Designing a nanobody against a bacterial tautomerase-like protein

How do you grip a surface where exposed hydrocarbon lies right beside carboxylates? Nonpolar side chains favor burial, while acids need water or a polar partner. That is the problem at this mostly helical site on a bacterial 4-oxalocrotonate tautomerase-like domain-containing protein. All structures and binding outcomes here are computed, not measured.

Target: MPITVHATEGVLSGDAEQQVFAELTHAFLNRHQLVGNAFLTPNVIGEINVIPKGKSFAGGKPNDIVVIELKVPSFALATPEQKQGFVADATEIVSRATGGRHPKERIFVNMVHAIDGLWGIAGTTYTNTDLLDAVGRAG

Starting nanobody: QVQLVESGGGLVQPGGRLRLSCAASGFTFLAAEFQWYRQSPGTERELVAAIEMLGSGTDYGDSVKGRFTISRDNAKTTVYLEMNSLKPEDTATYYCSATYRDVTYWGRGTQVTVSS

Modelled complex:
Amino acid sequence: MPITVHATEGVLSGDAEQQVFAELTHAFLNRHQLVGNAFLTPNVIGEINVIPKGKSFAGGKPNDIVVIELKVPSFALATPEQKQGFVADATEIVSRATGGRHPKERIFVNMVHAIDGLWGIAGTTYTNTDLLDAVGRAG
Amino acid sequence: QVQLVESGGGLVQPGGRLRLSCAASGFTFLAAEFQWYRQSPGTERELVAAIEMLGSGTDYGDSVKGRFTISRDNAKTTVYLEMNSLKPEDTATYYCSATYRDVTYWGRGTQVTVSS
Repeated sequence: MPITVHATEGVLSGDAEQQVFAELTHAFLNRHQLVGNAFLTPNVIGEINVIPKGKSFAGGKPNDIVVIELKVPSFALATPEQKQGFVADATEIVSRATGGRHPKERIFVNMVHAIDGLWGIAGTTYTNTDLLDAVGRAG
Repeated sequence: QVQLVESGGGLVQPGGRLRLSCAASGFTFLAAEFQWYRQSPGTERELVAAIEMLGSGTDYGDSVKGRFTISRDNAKTTVYLEMNSLKPEDTATYYCSATYRDVTYWGRGTQVTVSS
């Protein structure tokens, strides 16, 4: 379940990047009451992409941004409460990591639900049922 | 062995409230959809509420919308039906059902009676 953070150069420090990703992973699991799940935890993956200074835009003008993108199974973040809660969590996590220097108005969260059965892990495709069976076994 | 065990039924006055529980075992709870059905003598079994895998979505029969709430506690492997503003017309045997990998399993039911 990839979490991708795009941040303009200088918005997040190296130490802050690692902490943001740890906290985003925890927030995702927490919103599903699945913190500590042995299957799901290592399969919440991510990357941080640094946008060179001058190469990020808001309103067509150069500006610093942070974009948090998630691609998740359609059972994940499926309720309005989970969507709202994760967006709020992610925004606070990034804002805190910047020391409040980056405005929340330029922190964006985007979510995409994957089509059922198009989730591949370790060379195996998983349906939503297969994923939840694995999550349930890992308890 | 799949088991669905309903509880929480009983006698209640009009306008009252009850909470039904369905304890589930014998399959992966997270990967199942659950339903509450009800049936009065001489009638067909009617869908009351449904909840998707992991709680990703809910649906309700028209006669109970706004009064009943289905929920699930994945840690306790239990499904709930919170029933508010109960009416005599809600009197029925309430059944829990689970659909897992296209097979539907049924509980034995619990009686709800709404009367003065």

Numbering runs sequentially along each chain, not by an antibody scheme. The binder starts with CDR1 and CDR2 against the target's Phe75, Leu132 and Val135, while Thr28 and CDR3 meet the target's Asp130 and Asp133. Each mutant is compared with the parent sequence, meaning the best design so far, and substitutions always refer to the binder.

With Leu54Ile/Ser56Thr/Arg101Gly, predicted binding drops sharply. In the parent sequence, CDR2 residues Leu54 and Ser56 rest on target Phe75, and Arg101 in CDR3 forms salt bridges with target Asp130 and Asp133. The mutant has no reliable pose. Glycine cannot replace those bridges, though the added branching in CDR2 could also be responsible.

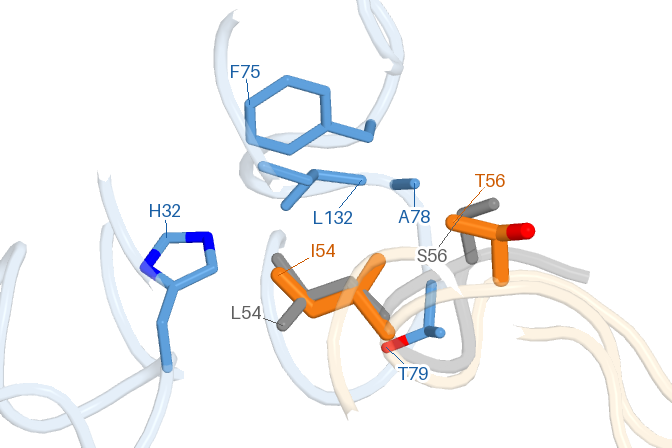
Leu54Ile and Ser56Thr near target Phe75 and Leu132, with old side chains gray, new ones orange and target residues blue. Each close-up shows one of several predicted models, with close polar atoms joined by dashes; the description keeps to bonds found in a majority of the models.

Relative to the parent sequence, Leu30Phe/Ala31Leu/Gly55Tyr makes the modelled interaction much weaker. Leu30 and Ala31 in CDR1 both lie against target Leu132, and Gly55 grazes target Thr79. All the replacements are bulkier, so crowding may explain why no convincing complex emerges.

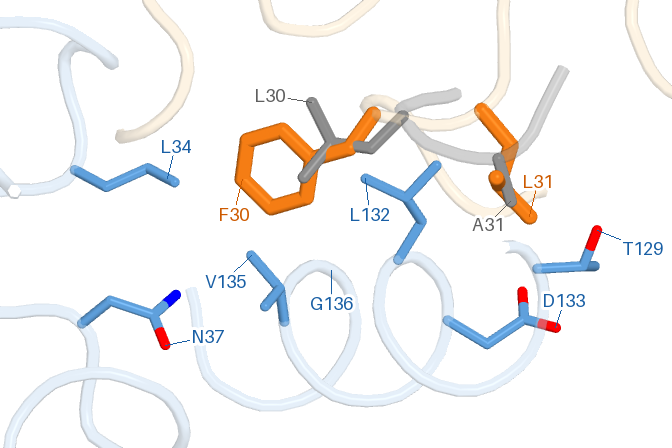
Leu30Phe and Ala31Leu near target Leu132, Asp133 and Val135.

What Leu30Glu/Ser56Ile does to predicted binding is weaken it greatly. The binding mode becomes uncertain. Glutamate would put a charge where Leu30 covered target Leu132 and Val135, a likely penalty, although isoleucine might also fit poorly beside target Phe75.

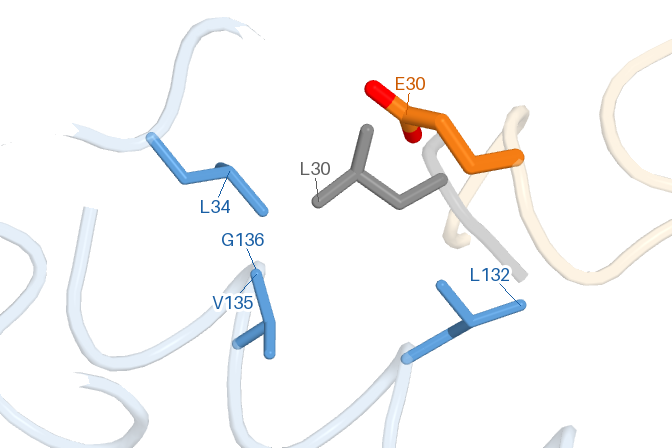
Leu30Glu near target Leu132 and Val135.

With Thr28Val/Leu30Met/Leu54Gln, expected binding falls a long way. Valine lacks the hydroxyl of Thr28, which hydrogen-bonds to target Asp133, and glutamine brings a polar amide to the site Leu54 filled between target Phe75 and Leu132. Without a dependable pose, neither effect can be separated from that of Met30.

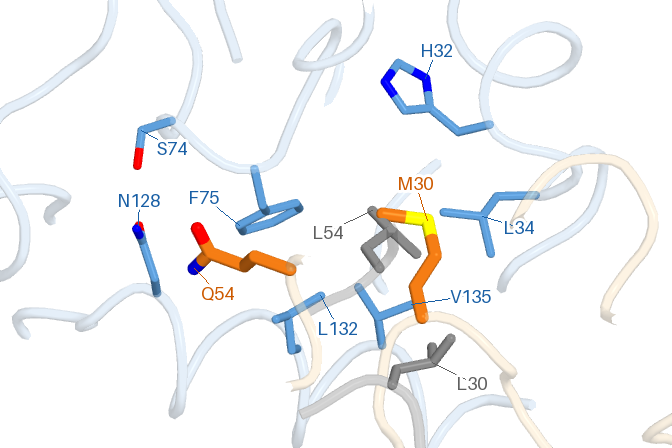
Leu30Met and Leu54Gln near target Phe75, Leu132 and Val135.

Met53Gln makes the predicted interaction stronger. Methionine at this CDR2 position simply packed against target Leu132. Glutamine keeps that contact and adds a hydrogen bond to target Thr129. The position borders both nonpolar and polar surface, which plausibly suits a carbon stem ending in an amide. This mutant becomes the parent sequence.

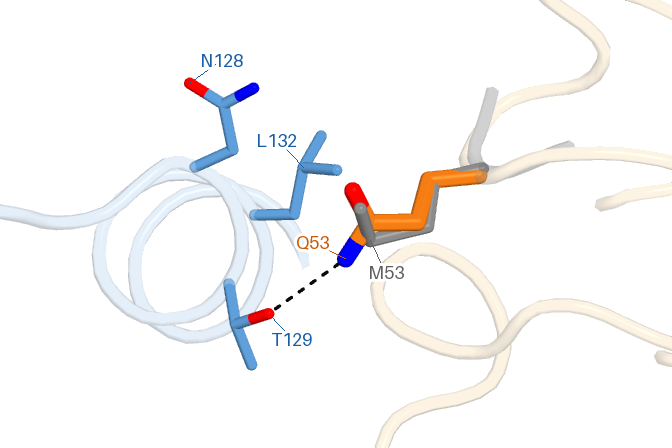
Met53Gln beside target Asn128, Thr129 and Leu132.

Leu54Val/Gly55Leu/Ser56Asn weakens computed binding substantially. The shorter Val54 still reaches target Leu132 but loses Phe75. Asn56 also leaves that ring and only brushes target Thr79, while Leu55 finds no lasting partner. Uncovering Phe75 is the likely cost.

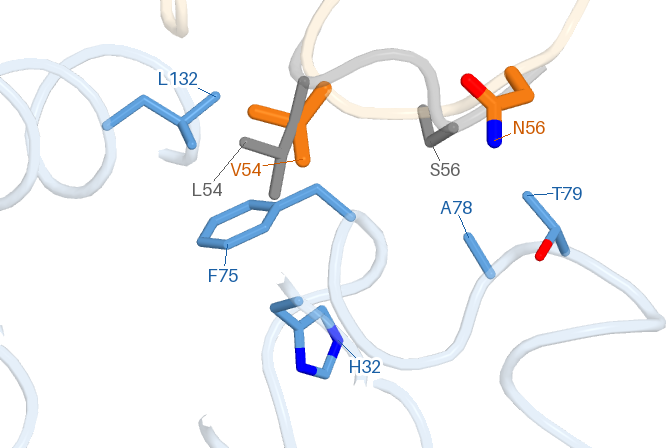
Ser56Asn and Leu54Val near target Phe75, Thr79 and Leu132.

With Leu30Met/Tyr100Lys/Arg101Lys, predicted binding goes far down. Lysines might seem natural partners for target Asp130 and Asp133, yet no credible pose results. They replace the hydrogen-bonding Tyr100 and the salt-bridging Arg101, so positive charge alone appears insufficient, though Met30 confounds the comparison.

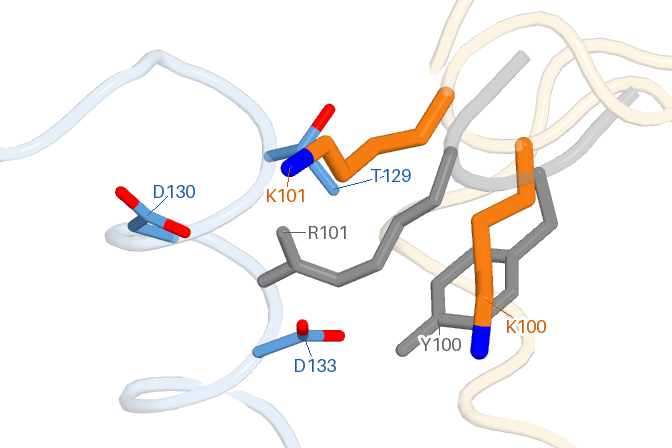
Arg101Lys and Tyr100Lys, laid onto the earlier design's pose, near target Thr129, Asp130 and Asp133.

Relative to the parent sequence, Leu30Ile/Glu52Leu/Arg101Tyr makes the modelled interaction stronger. Ile30 retains target Leu132 and Val135 and also reaches Gly136, as Thr28 now does. Tyr101 stays against target Thr129 and trades the salt bridges for a hydrogen bond to Asp130, while Tyr100 stops packing on target Asp133. Position 52 has no steady target contact before or after. A closer fit along the helix may contribute, but no substitution can claim the gain alone. All three carry forward.

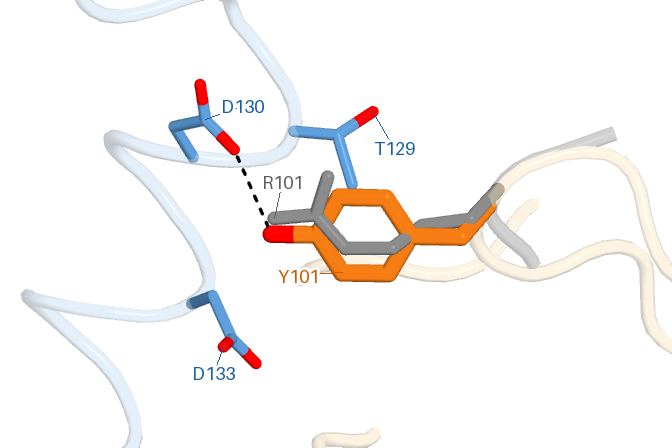
Arg101Tyr beside target Thr129, Asp130 and Asp133.

What Leu54Tyr/Ser56Asp/Tyr100Trp does to expected binding is weaken it severely. The mutant cannot be placed reliably. A large ring and a charge replace the residues covering target Phe75, and tryptophan removes the hydroxyl available to target Asp133. Any of these could hurt.

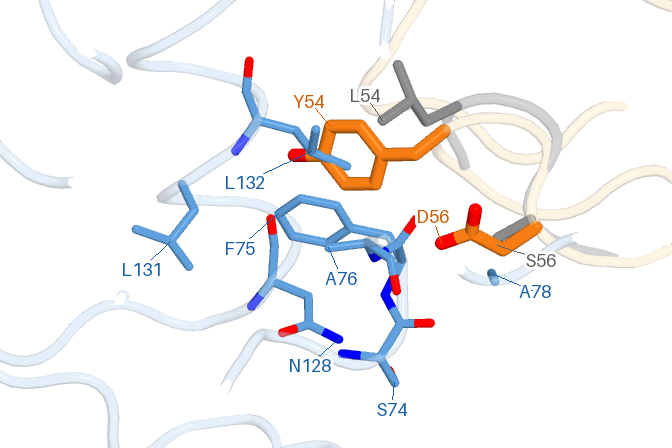
Leu54Tyr and Ser56Asp, laid onto the earlier design's pose, near target Phe75 and Leu132.

With Phe34Val/Gly55Asn, predicted binding goes up. Binder position 34 makes no sustained target contact with either side chain, and Asn55 only skims target Thr79, as glycine did. These contacts do not explain the gain, though an effect on loop shape is conceivable. Both substitutions join the parent sequence.

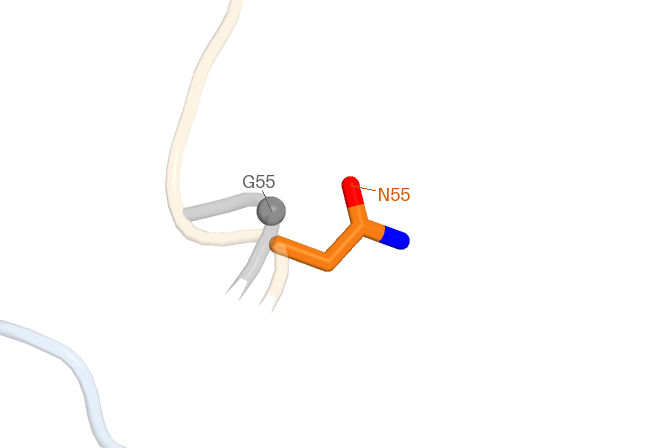
Gly55Asn, with no target residue close enough to be drawn.

Ser56Glu/Tyr101Leu makes the computed interaction far weaker. In the current parent sequence, Tyr101 lies against target Thr129 and Asp133 and hydrogen-bonds to Asp130. Leucine cannot make that bond, and Glu56 would bring a charge up to target Phe75. No trustworthy pose remains.

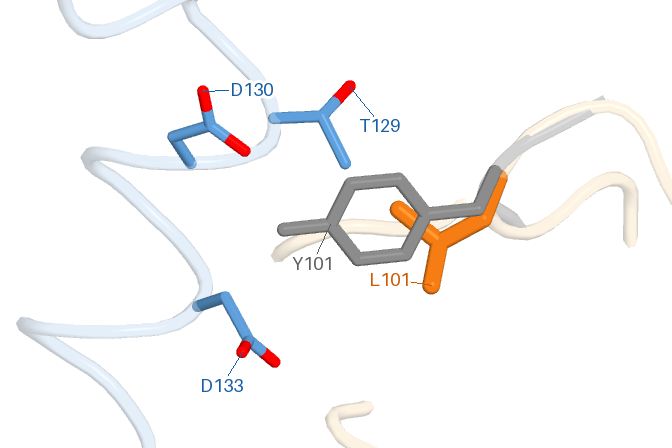
Tyr101Leu, laid onto the earlier design's pose, near target Thr129, Asp130 and Asp133.

Gln53Met/Leu54Ile/Tyr101Arg weakens predicted binding greatly. The contacts still look respectable: Met53 and Ile54 both touch target Phe75 and Leu132, Arg101 regains its salt bridges, and Tyr100 packs on target Asp133 again. However, the hydrogen bond to target Thr129 is gone, Thr28 leaves target Gly136, and Ala31 loses a contact it had acquired with target Asp133. The salt bridges apparently cannot compensate.

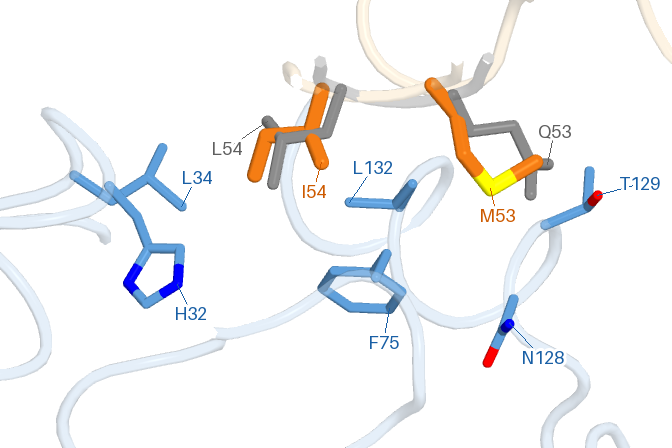
Gln53Met and Leu54Ile near target Phe75, Thr129 and Leu132.

With Ile30Gln/Ala31Glu/Leu54Phe, modelled binding falls steeply. No pose is well supported. Gln30 would make a nonpolar contact polar, Glu31 would put an acid beside target Asp133, and Phe54 may be too bulky between target Phe75 and Leu132.

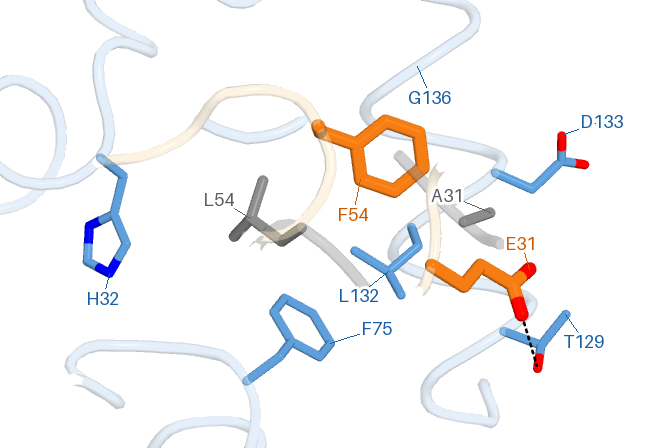
Ala31Glu and Leu54Phe near target Phe75, Leu132 and Asp133.

Relative to the parent sequence, Ala31Asn/Leu54Phe/Asn55Asp makes the predicted interaction much weaker. Again there is no clear pose. Asparagine may not fit where Ala31 nestles against target Leu132 and Asp133, but Phe54 recurs here, and Asp55 adds a charge near target Thr79.

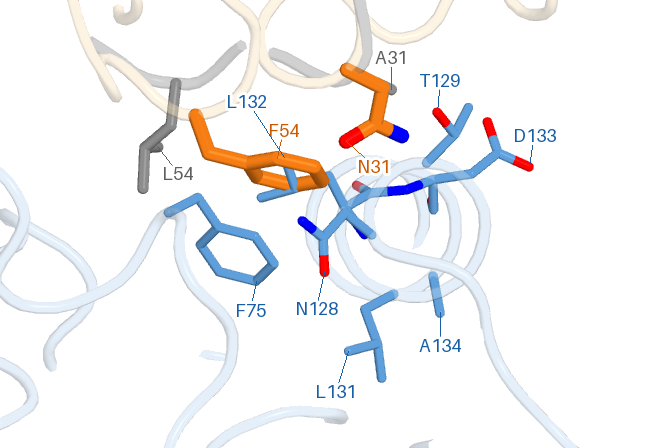
Leu54Phe and Ala31Asn, laid onto the earlier design's pose, near target Phe75, Leu132 and Asp133.

What Gln53Pro/Leu54Gly/Tyr101Arg does to expected binding is weaken it. Pro53 and Gly54 hardly reach target Leu132 and give up Thr129 and Phe75. Ile30 slips off target Val135 and Gly136, and Thr28 also loses Gly136. The Arg101 salt bridges and Tyr100 packing on target Asp133 return, seemingly without offsetting those losses. Why this costs less than Gln53Met/Leu54Ile/Tyr101Arg is unclear from the contacts.

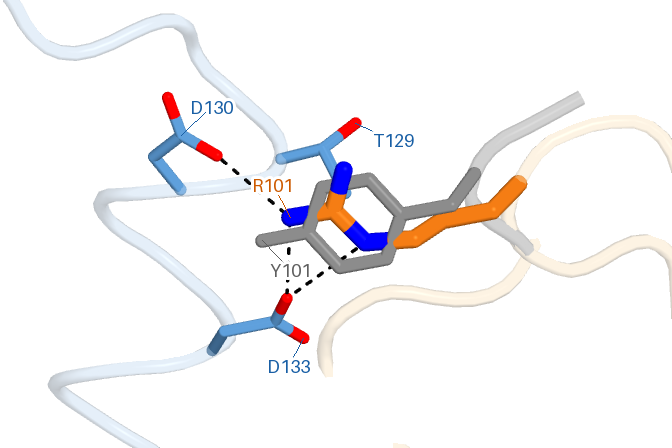
Tyr101Arg beside target Thr129, Asp130 and Asp133.

With Leu54Met, predicted binding goes down. Methionine keeps target Phe75 and Leu132 and even extends to target His32 and Leu34. Touching more residues does not guarantee a better interface. Perhaps leucine fills the space more snugly, with less flexibility to lose.

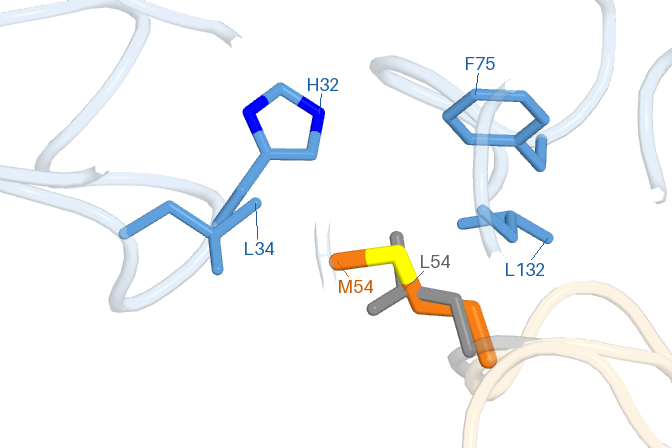
Leu54Met among target His32, Leu34, Phe75 and Leu132.

Ala31Gly makes the modelled interaction far weaker. Removing just the methyl group that lay against target Leu132 and Asp133 leaves no dependable pose. Both the lost packing and a looser CDR1 backbone could contribute.

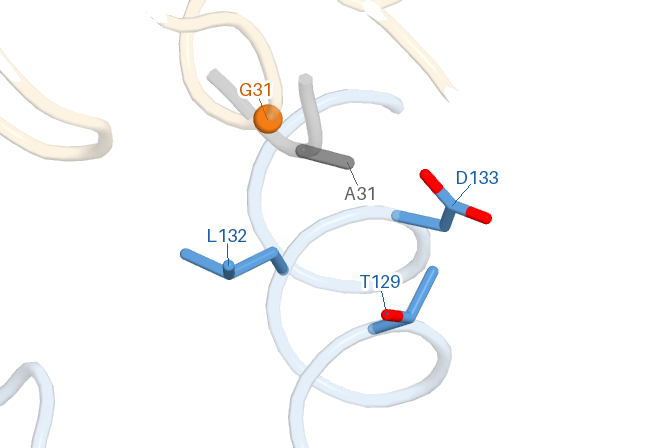
Ala31Gly near target Thr129, Leu132 and Asp133.

The best design overall carries Leu30Ile/Phe34Val/Glu52Leu/Met53Gln/Gly55Asn/Arg101Tyr. It has a confidently modelled interface and is predicted to bind far better than the starting nanobody.

Final nanobody: QVQLVESGGGLVQPGGRLRLSCAASGFTFIAAEVQWYRQSPGTERELVAAILQLNSGTDYGDSVKGRFTISRDNAKTTVYLEMNSLKPEDTATYYCSATYYDVTYWGRGTQVTVSS

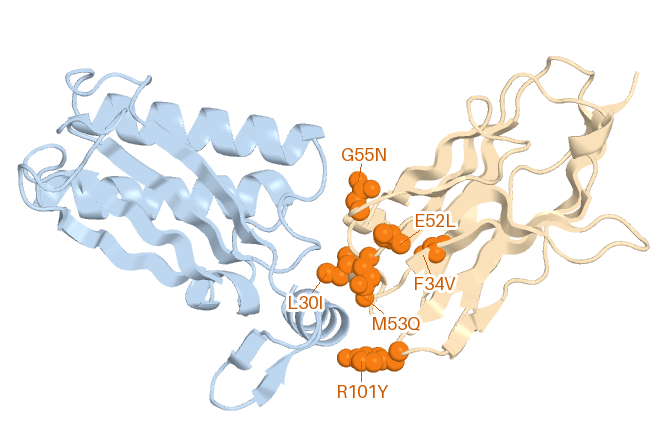
The whole final complex, with the target pale blue, the binder pale orange and side chains that differ from the start as orange spheres.

For this target, the predictions favor closely fitted aliphatic side chains around its Leu132: binder Ile30, which also covers target Val135 and Gly136, a small Ala31, and Leu54 reaching across to target Phe75. Single substitutions support alanine over glycine at 31 and leucine over methionine at 54. Ser56 completes the cover on target Phe75, though it is only ever changed alongside other residues.

On the polar side, the predictions favor neutral hydrogen-bonding groups on the binder: Gln53 for target Thr129, Thr28 and Tyr100 for target Asp133, and Tyr101 for target Asp130. Only the benefit of Gln53 is isolated. Val34, Leu52 and Asn55 come along in improved mutants without a clear interface role. The predictions argue against uncovering target Phe75, putting bulk or acids against the nonpolar patch, and giving up a close fit just to gain salt bridges.